The binder covers a stretch of β-strands and adjoining loops on a small heat shock protein from Bordetella. This surface offers a hydrophobic patch, a few acidic side chains beside it, and backbone groups available for hydrogen bonding.

The target sequence is: MRSRDFSSWIWGDALSLLEHAERLHRQLLRAGPADAPHWEPPVDVIETPAAVMVYVALPGVPADTLVVAFDPGGITVSGLRPMPCAANARIHRFEIPYGRFRRRIPLPLHALEPESSELVDGCLVLTLNKMREAP

The starting design, a helical minibinder of 93 residues, is: SIKEEIKEILSKLSEKERKLVERLNKIIDFFSMGKDKLSEELFALKIFLKAKEGKEEGEKGLDEFEKKYKSTMLKDSIKIAKEYMRRVIKEIQ

Modelled complex:
């Protein structure tokens, strides 16, 4: 554990915030032809004794633009959040990301069994049950 | 009607068999995001009945599932859904 004084503690937090902001900036601008610019929706993954629940924040995302891709290592959620204003609108604050989105969520799908999926209250909600025992 | 025929067939199944059909229905519903519940239930029952006929008929049921849903599901999602359904099919057989 590193020795800490008041100055080191303050600069450690600031450097951590700058590093986080830099990483977010790279994610927003790192677009190649195969990986066009996209934003990443916030995700909660909650485990209970019996299940894993995944919540993906997708405010204003139409169901018909939502794509959920599955593979053995997890889930990829992608789609398009339309810009929520008319051409003649005056914008005072614009903080919720719009346009293409994509988020990878690692999950051990081989150890889970599907229970339900819904888009409700601006949130994609996936529920998967844990397998009691392997064969 | 189709709905009434599904009910009739389900009434002839044991409780254990109905639970196996329900598990198939949940898998299809999960990957289709509940778009057509009647069609999903019909297909779950069809897969169950084909799986009871034997291994080859069970796989034909999964191929028919792929054909029906390939225009609305991604290829990898269909592949994973078929793997989940194979787990249930093993218990049927």
């Amino acid at each position: 554990m590193r020795s800490r004084d008041f100055s080191s503690w303050i600069w450690g937090d600031a450097l951590s915030l700058l590093e986080h902001a830099e990483r977010l900036h790279r994610q927003l601008l790192r677009a190649g032809p195969a990986d066009a610019p996209h934003w990443e929706p916030p995700v909660d993954v909650i485990e209970t004794p019996a299940a894993v629940m995944v919540y993906v924040a997708l405010p204003g995302v139409p169901a018909d633009t939502l794509v959920v891709a599955f593979d053995p290592g997890g889930i990829t959620v992608s789609g398009l959040r339309p810009m929520p204003c008319a051409a003649n609108a005056r914008i005072h604050r614009f903080e919720i990301p719009y346009g293409r989105f994509r988020r990878r969520i690692p999950l051990p799908l081989h150890a889970l069994e599907p229970e339900s999926s819904e888009l409700v209250d601006g949130c994609l909600v996936l529920t998967l049950n844990k397998m009691r025992e392997a064969p | 009607s189709i709905k009434e025929e599904i009910k009739e067939i389900l009434s002839k199944l044991s409780e254990k068999e109905r639970k196996l059909v329900e598990r198939l229905n949940k898998i299809i519903d999960f990957f289709s995001m509940g778009k057509d519940k009647l069609s999903e239930e019909l297909f779950a029952l069809k897969i169950f009945l084909k799986a009871k006929e034997g291994k080859e008929e069970g796989e034909k049921g999964l191929d028919e599932f792929e054909k029906k849903y390939k225009s609305t599901m991604l290829k990898d999602s269909i592949k994973i859904a078929k793997e989940y359904m194979r787990r249930v099919i093993k218990e049927i057989q």

Every verdict on binding comes from scoring a predicted interface, so structures and outcomes alike are computed, not measured.

From the binder's helix 2, F30 nestles among target F70, P114, S116, S117, L126 and L128, while R23 and K26 form salt bridges to target E113 and E115. Helix 5 runs past the target's F70 strand and L109 loop. Each mutant is built from, and compared with, the best design so far, called the reference. Swapped residues always belong to the binder.

The first mutant carries M85F, in helix 5, where the methionine makes no lasting contact with the target. Predicted affinity rises, and this becomes the reference. F85 has no stable target partner either, but binder M33 now reaches target L124 and binder S77 rests on target F70, while contacts from F31 to target P114 and from R87 to target M131 drop away. The ring may adjust the binder's own packing, though the contacts give no clear explanation.

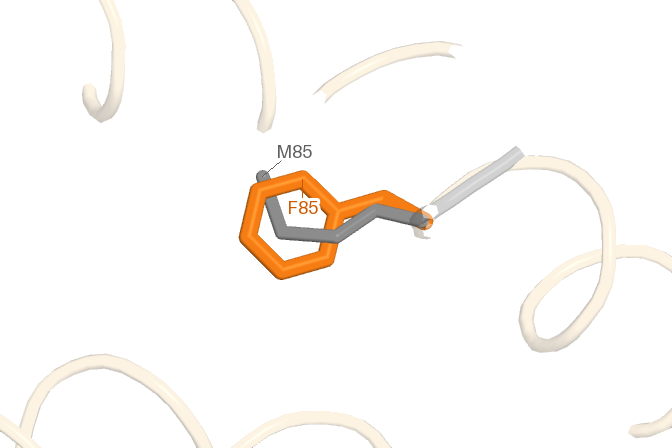
M85F, with the old side chain gray and the new one orange; target residues, blue in close-ups, are too distant to appear here. In every panel, a dashed line is a polar contact in that particular model; only those that persist from model to model count as bonds in the text.

Next come K26P, S77F, I80N and Y84A. K26 pairs with target E115, S77 hydrogen-bonds to the backbone of target F70, I80 lies against target F70, D71 and P72, and Y84 touches target P114 while bonding to the L109 backbone. The mutant scores far below the reference. It cannot be placed reliably on the target, plausibly because both contacting helices are disturbed at once.

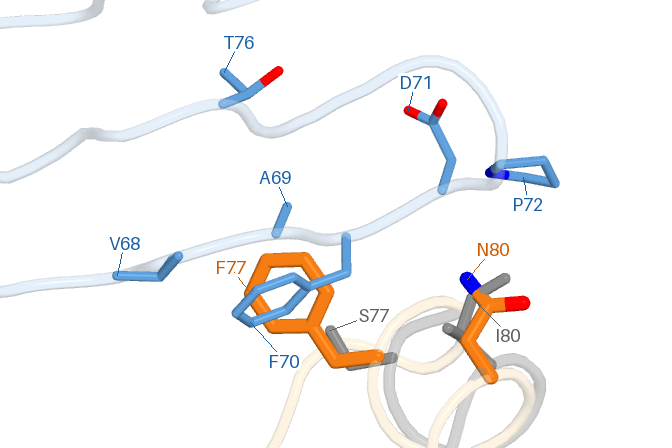
S77F and I80N, overlaid on the reference pose beside target V68, F70, D71 and P72.

Another mutant combines F31A, L74H, Y84F and R87H. F31 leans on target F70 and loop residue L74 on target A69, while Y84 and R87 hydrogen-bond to the target backbone at L109, H110 and L112. Predicted affinity falls steeply, and no dependable binding mode emerges. Alanine lacks the ring, phenylalanine the hydroxyl and histidine the reach of the residues they replace, and any of these losses could matter.

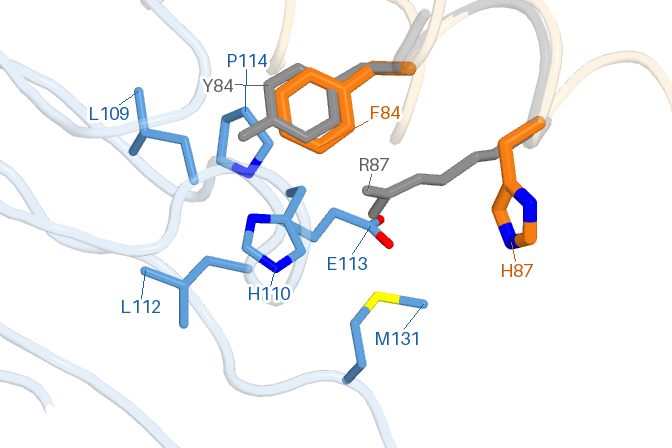
Y84F and R87H on the reference pose, with target L109, H110, L112 and P114.

V21I and K26P both alter helix 2, where V21 has no regular target partner and K26 makes its salt bridge to target E115. Predicted affinity is much lower, with the binder's position left uncertain. Proline is the likelier culprit, since it removes the charge and breaks a helix's hydrogen bonding, but it is not tested alone.

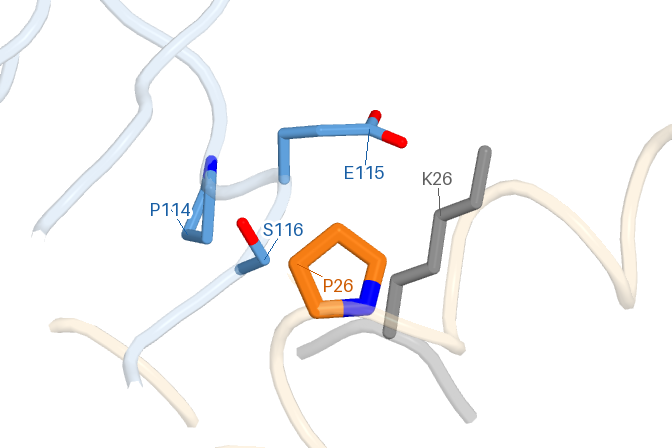
K26P on the reference pose, near target P114, E115 and S116.

F31Y adds a hydroxyl to a ring that meets target F70, and D76G removes a helix 5 side chain that only grazes the same residue. Together they score far below the reference. The modelled complex is too uncertain to read. A hydroxyl may be unwelcome on this nonpolar patch, or flexible glycine may loosen the helix.

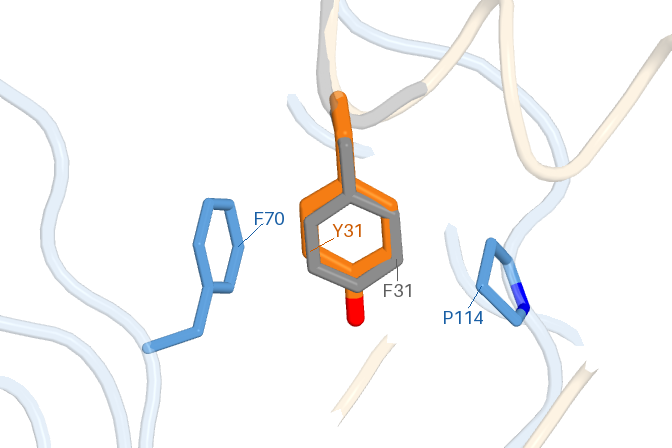
F31Y on the reference pose, with target F70 and P114.

Now consider D29N, F43M, D76E and S77N. D29 in helix 2 skims target S117, F43 in helix 3 has no persistent target contact, D76 grazes target F70, and S77 touches that residue and bonds to its backbone. Predicted affinity rises sharply, and all four swaps enter the reference. N77 hydrogen-bonds to the backbones of both target V68 and F70, and E76 reaches target A69, while N29 and M43 add no contacts. Binder M33 gains target E118 and L119, and binder I80 trades target P72 for L109. An asparagine amide can donate and accept hydrogen bonds together, which suits an exposed strand and may explain the gain, although the swaps cannot be credited separately.

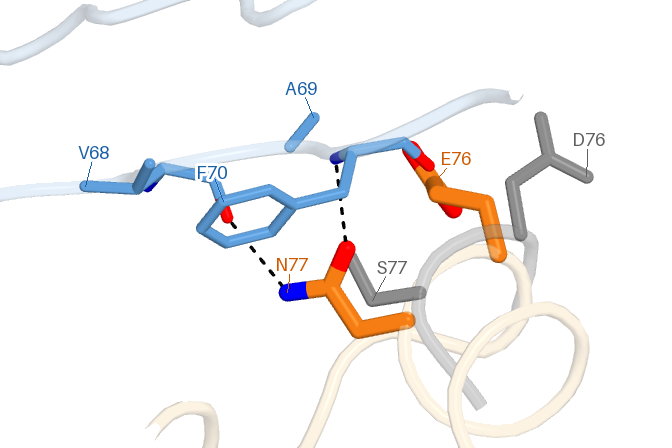
S77N and D76E beside target V68, A69 and F70.

E76Q then neutralizes the glutamate lying against target A69. Predicted affinity is essentially unchanged, so the reference keeps E76. The glutamine hydrogen-bonds to the backbone of target F70 instead, and the even exchange suggests that a negative charge is not essential here.

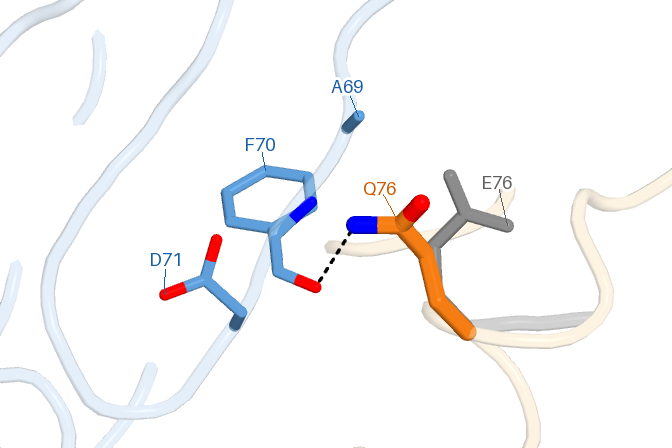
E76Q with target A69, F70 and D71.

L74N puts an amide in place of the loop leucine that also rests on target A69. This mutant scores far below the reference. N74 only brushes that alanine, and binder M33 and I80 lose target L119 and L109 respectively, although binder Y84 gains a bond to the backbone of target L112. Leucine probably supplies a nonpolar cover that the shorter, polar asparagine cannot.

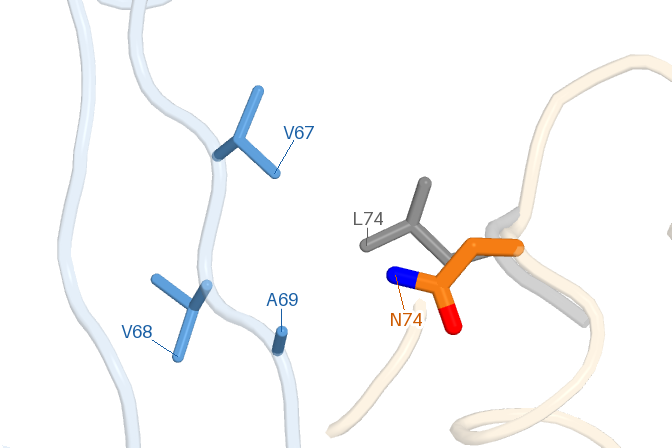
L74N with target V67, V68 and A69.

M33N and L74K change two loop positions, with M33 lying along target S117, E118 and L119 and L74 on target A69. There is a large fall in predicted affinity. K74 still contacts the target, at V67 and A69, but N33 loses its hold. Binder F30 also gives up its backbone hydrogen bond to target S117, and binder I80 leaves target L109. The cost could come from losing methionine's reach, from placing a charge by nonpolar residues, or from both.

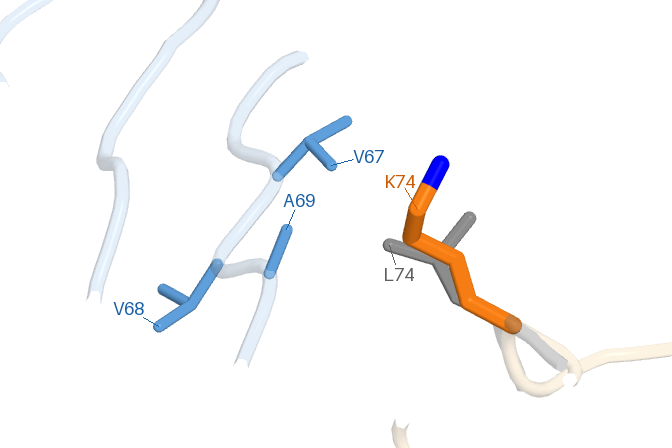
L74K with target V67, V68 and A69.

M33G, L74N, E76D and Y84F alter the methionine along the target's S117 strand, the residues resting on target A69, and the tyrosine bonded to target L109. Predicted affinity is far lower. G33 and D76 make no lasting contact, N74 merely skims target V67, and F84 keeps target P114 but loses the hydrogen bond. The backbone bond from binder F30 to target S117 disappears again, hinting that M33 helps hold that segment in place.

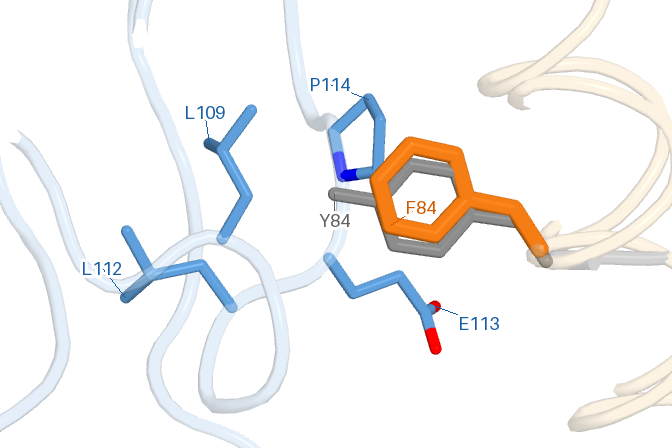
Y84F among target L109, L112, E113 and P114.

N77L replaces the asparagine bonded to the backbone of target V68 and F70 with a nonpolar residue of similar size. Predicted affinity falls a long way, and the binder has no trustworthy placement. Leucine's side chain cannot hydrogen-bond, so this single swap suggests that the position depends on polar pairing with the strand.

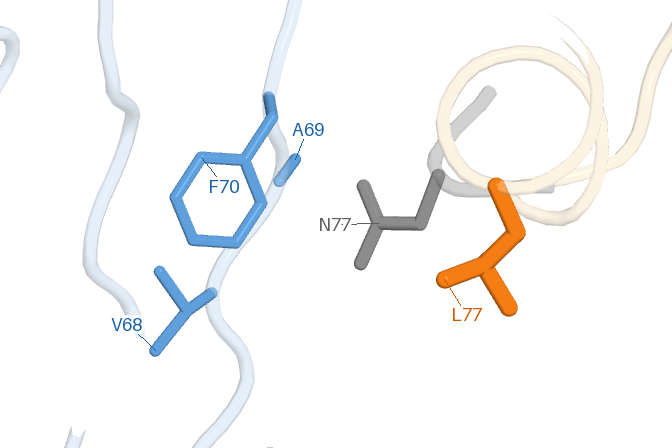
N77L on the reference pose, beside target V68, A69 and F70.

T72K and M73L change neighboring loop residues, neither in sustained contact with the target. The mutant scores about level with the reference and is not kept. The new side chains do not engage the target either, which may be why they make so little difference.

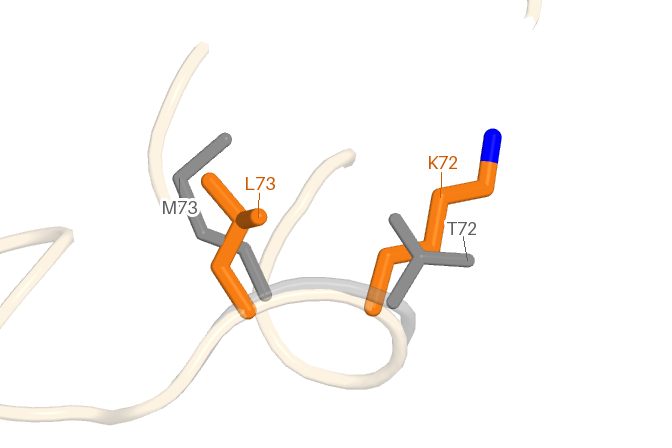
T72K and M73L, with no target residue near enough to draw.

T72K is also tried with I2K, which replaces a helix 1 isoleucine that likewise has no stable target partner. This pair scores above the reference, and both swaps are carried forward. Neither lysine settles against the target, so direct contacts do not explain the gain. Added positive charge might complement the target's acidic residues at a distance, but that is conjecture, and neither swap is tested alone.

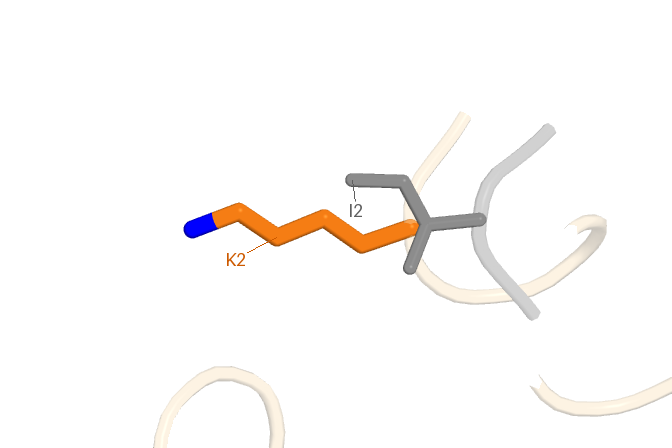
I2K, with no target residue near enough to draw.

Take F30I, E76R, N77D and R87L next. F30 fills the hydrophobic patch, E76 touches target A69, N77 bonds to target V68 and F70, and R87 bonds to target H110 and L112 while again touching M131. Predicted affinity is much lower, and no reliable complex is modelled. Isoleucine probably fills the patch less well, and the aspartate and leucine side chains cannot donate the hydrogen bonds of their predecessors.

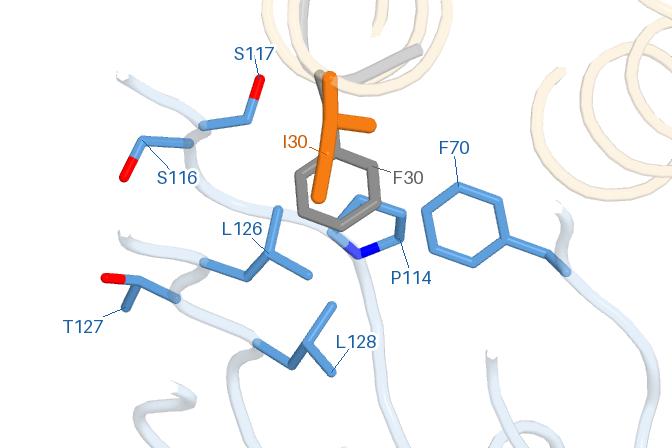
F30I among target F70, P114, S116, S117, L126 and L128.

In another combination, F31V, L74Y, I80W and V88N arrive together. F31 currently meets target F70 and P114, L74 covers target V67 and A69, I80 touches target D71 and L109, and V88 in helix 5 has no consistent target contact. The result scores far below the reference, with its docking unresolved. The bulky new rings may crowd the interface, while valine may leave a gap.

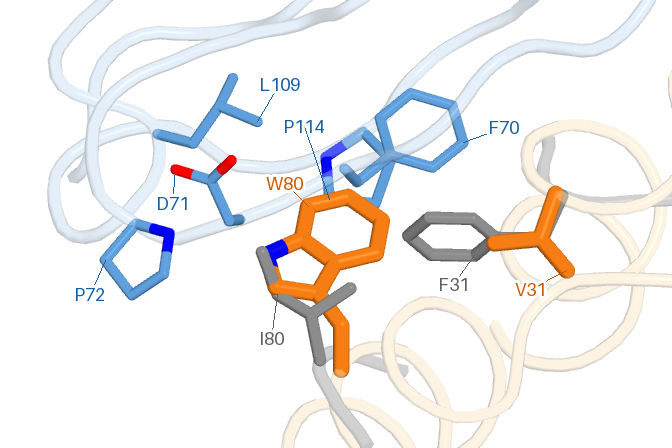
I80W and F31V with target F70, D71, P72, L109 and P114.

K26I, F30D, M33L and L74D change the partner of target E115, the ring in the hydrophobic patch, the methionine spanning target S117 to L119 and L124, and the leucine over target V67 and A69. Predicted affinity falls heavily, leaving no credible pose to inspect. Putting aspartates against nonpolar surfaces is probably costly, and the loss of lysine's charge may add to it.

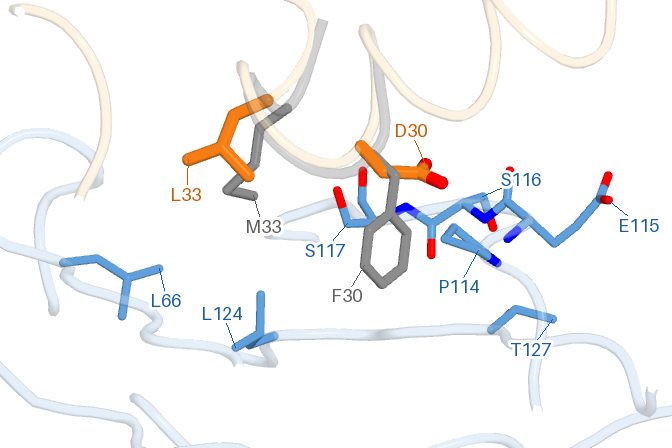
F30D and M33L on the reference pose, near target L66, P114, S116, S117 and L124.

K16E, F31Y, M33P and Y84R make up a further mutant. K16 in helix 2 has no regular target partner, F31 sits on target F70 and P114, M33 follows the target's S117 strand, and Y84 engages target L109 and P114. It scores far below the reference, and its placement is uncertain. Proline may distort the loop and arginine may be a poor stand-in for the tyrosine ring, but the effects cannot be separated.

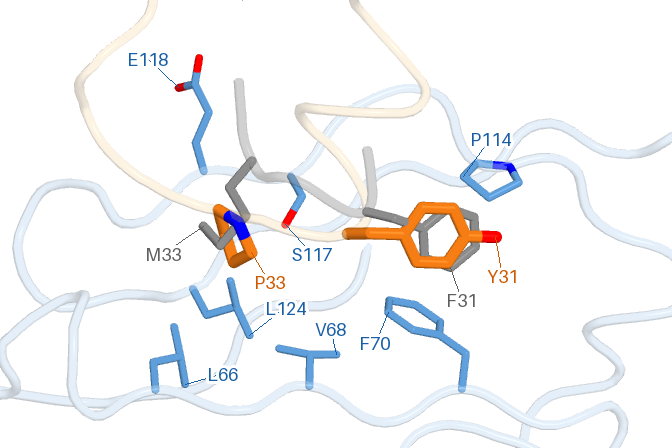
M33P and F31Y with target F70, P114, S117, E118 and L124.

The best design overall carries I2K, D29N, F43M, T72K, D76E, S77N and M85F. Its predicted affinity is far higher than that of the start, and its interface is modelled with confidence.

Its sequence is: SKKEEIKEILSKLSEKERKLVERLNKIINFFSMGKDKLSEELMALKIFLKAKEGKEEGEKGLDEFEKKYKSKMLKENIKIAKEYFRRVIKEIQ

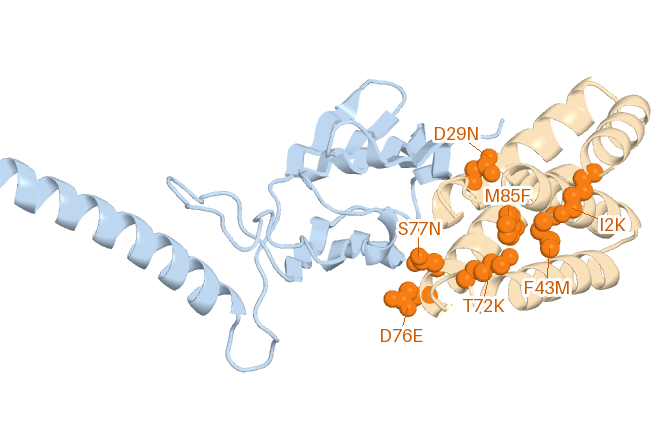
The whole final complex, with the target pale blue, the binder pale orange and side chains that differ from the start as orange spheres.

Against this target, the predictions favor a nonpolar center bordered by hydrogen bonds to the target backbone. Binder F30 and F31 cover the patch around target F70 and P114, flanked by a long, flexible M33 and nonpolar L74 and I80. Binder N77 pairs its amide with the backbone of target V68 and F70, binder Y84 and R87 bond to the target's L109 to L112 segment, and positive R23 and K26 face target E113 and E115. Single swaps support leucine at binder position 74 and asparagine at 77 most directly, and show that 76 accepts glutamate or glutamine. The other interface preferences rest on modelled contacts and, in most cases, combined swaps.

Positions without direct target contact are also worth exploring, since changes there can raise predicted affinity. The predictions disfavor a short polar residue at binder position 74 or a nonpolar one at 77. Less certainly, they argue against proline in helix 2, a shortened M33, and replacing either phenylalanine on the hydrophobic patch.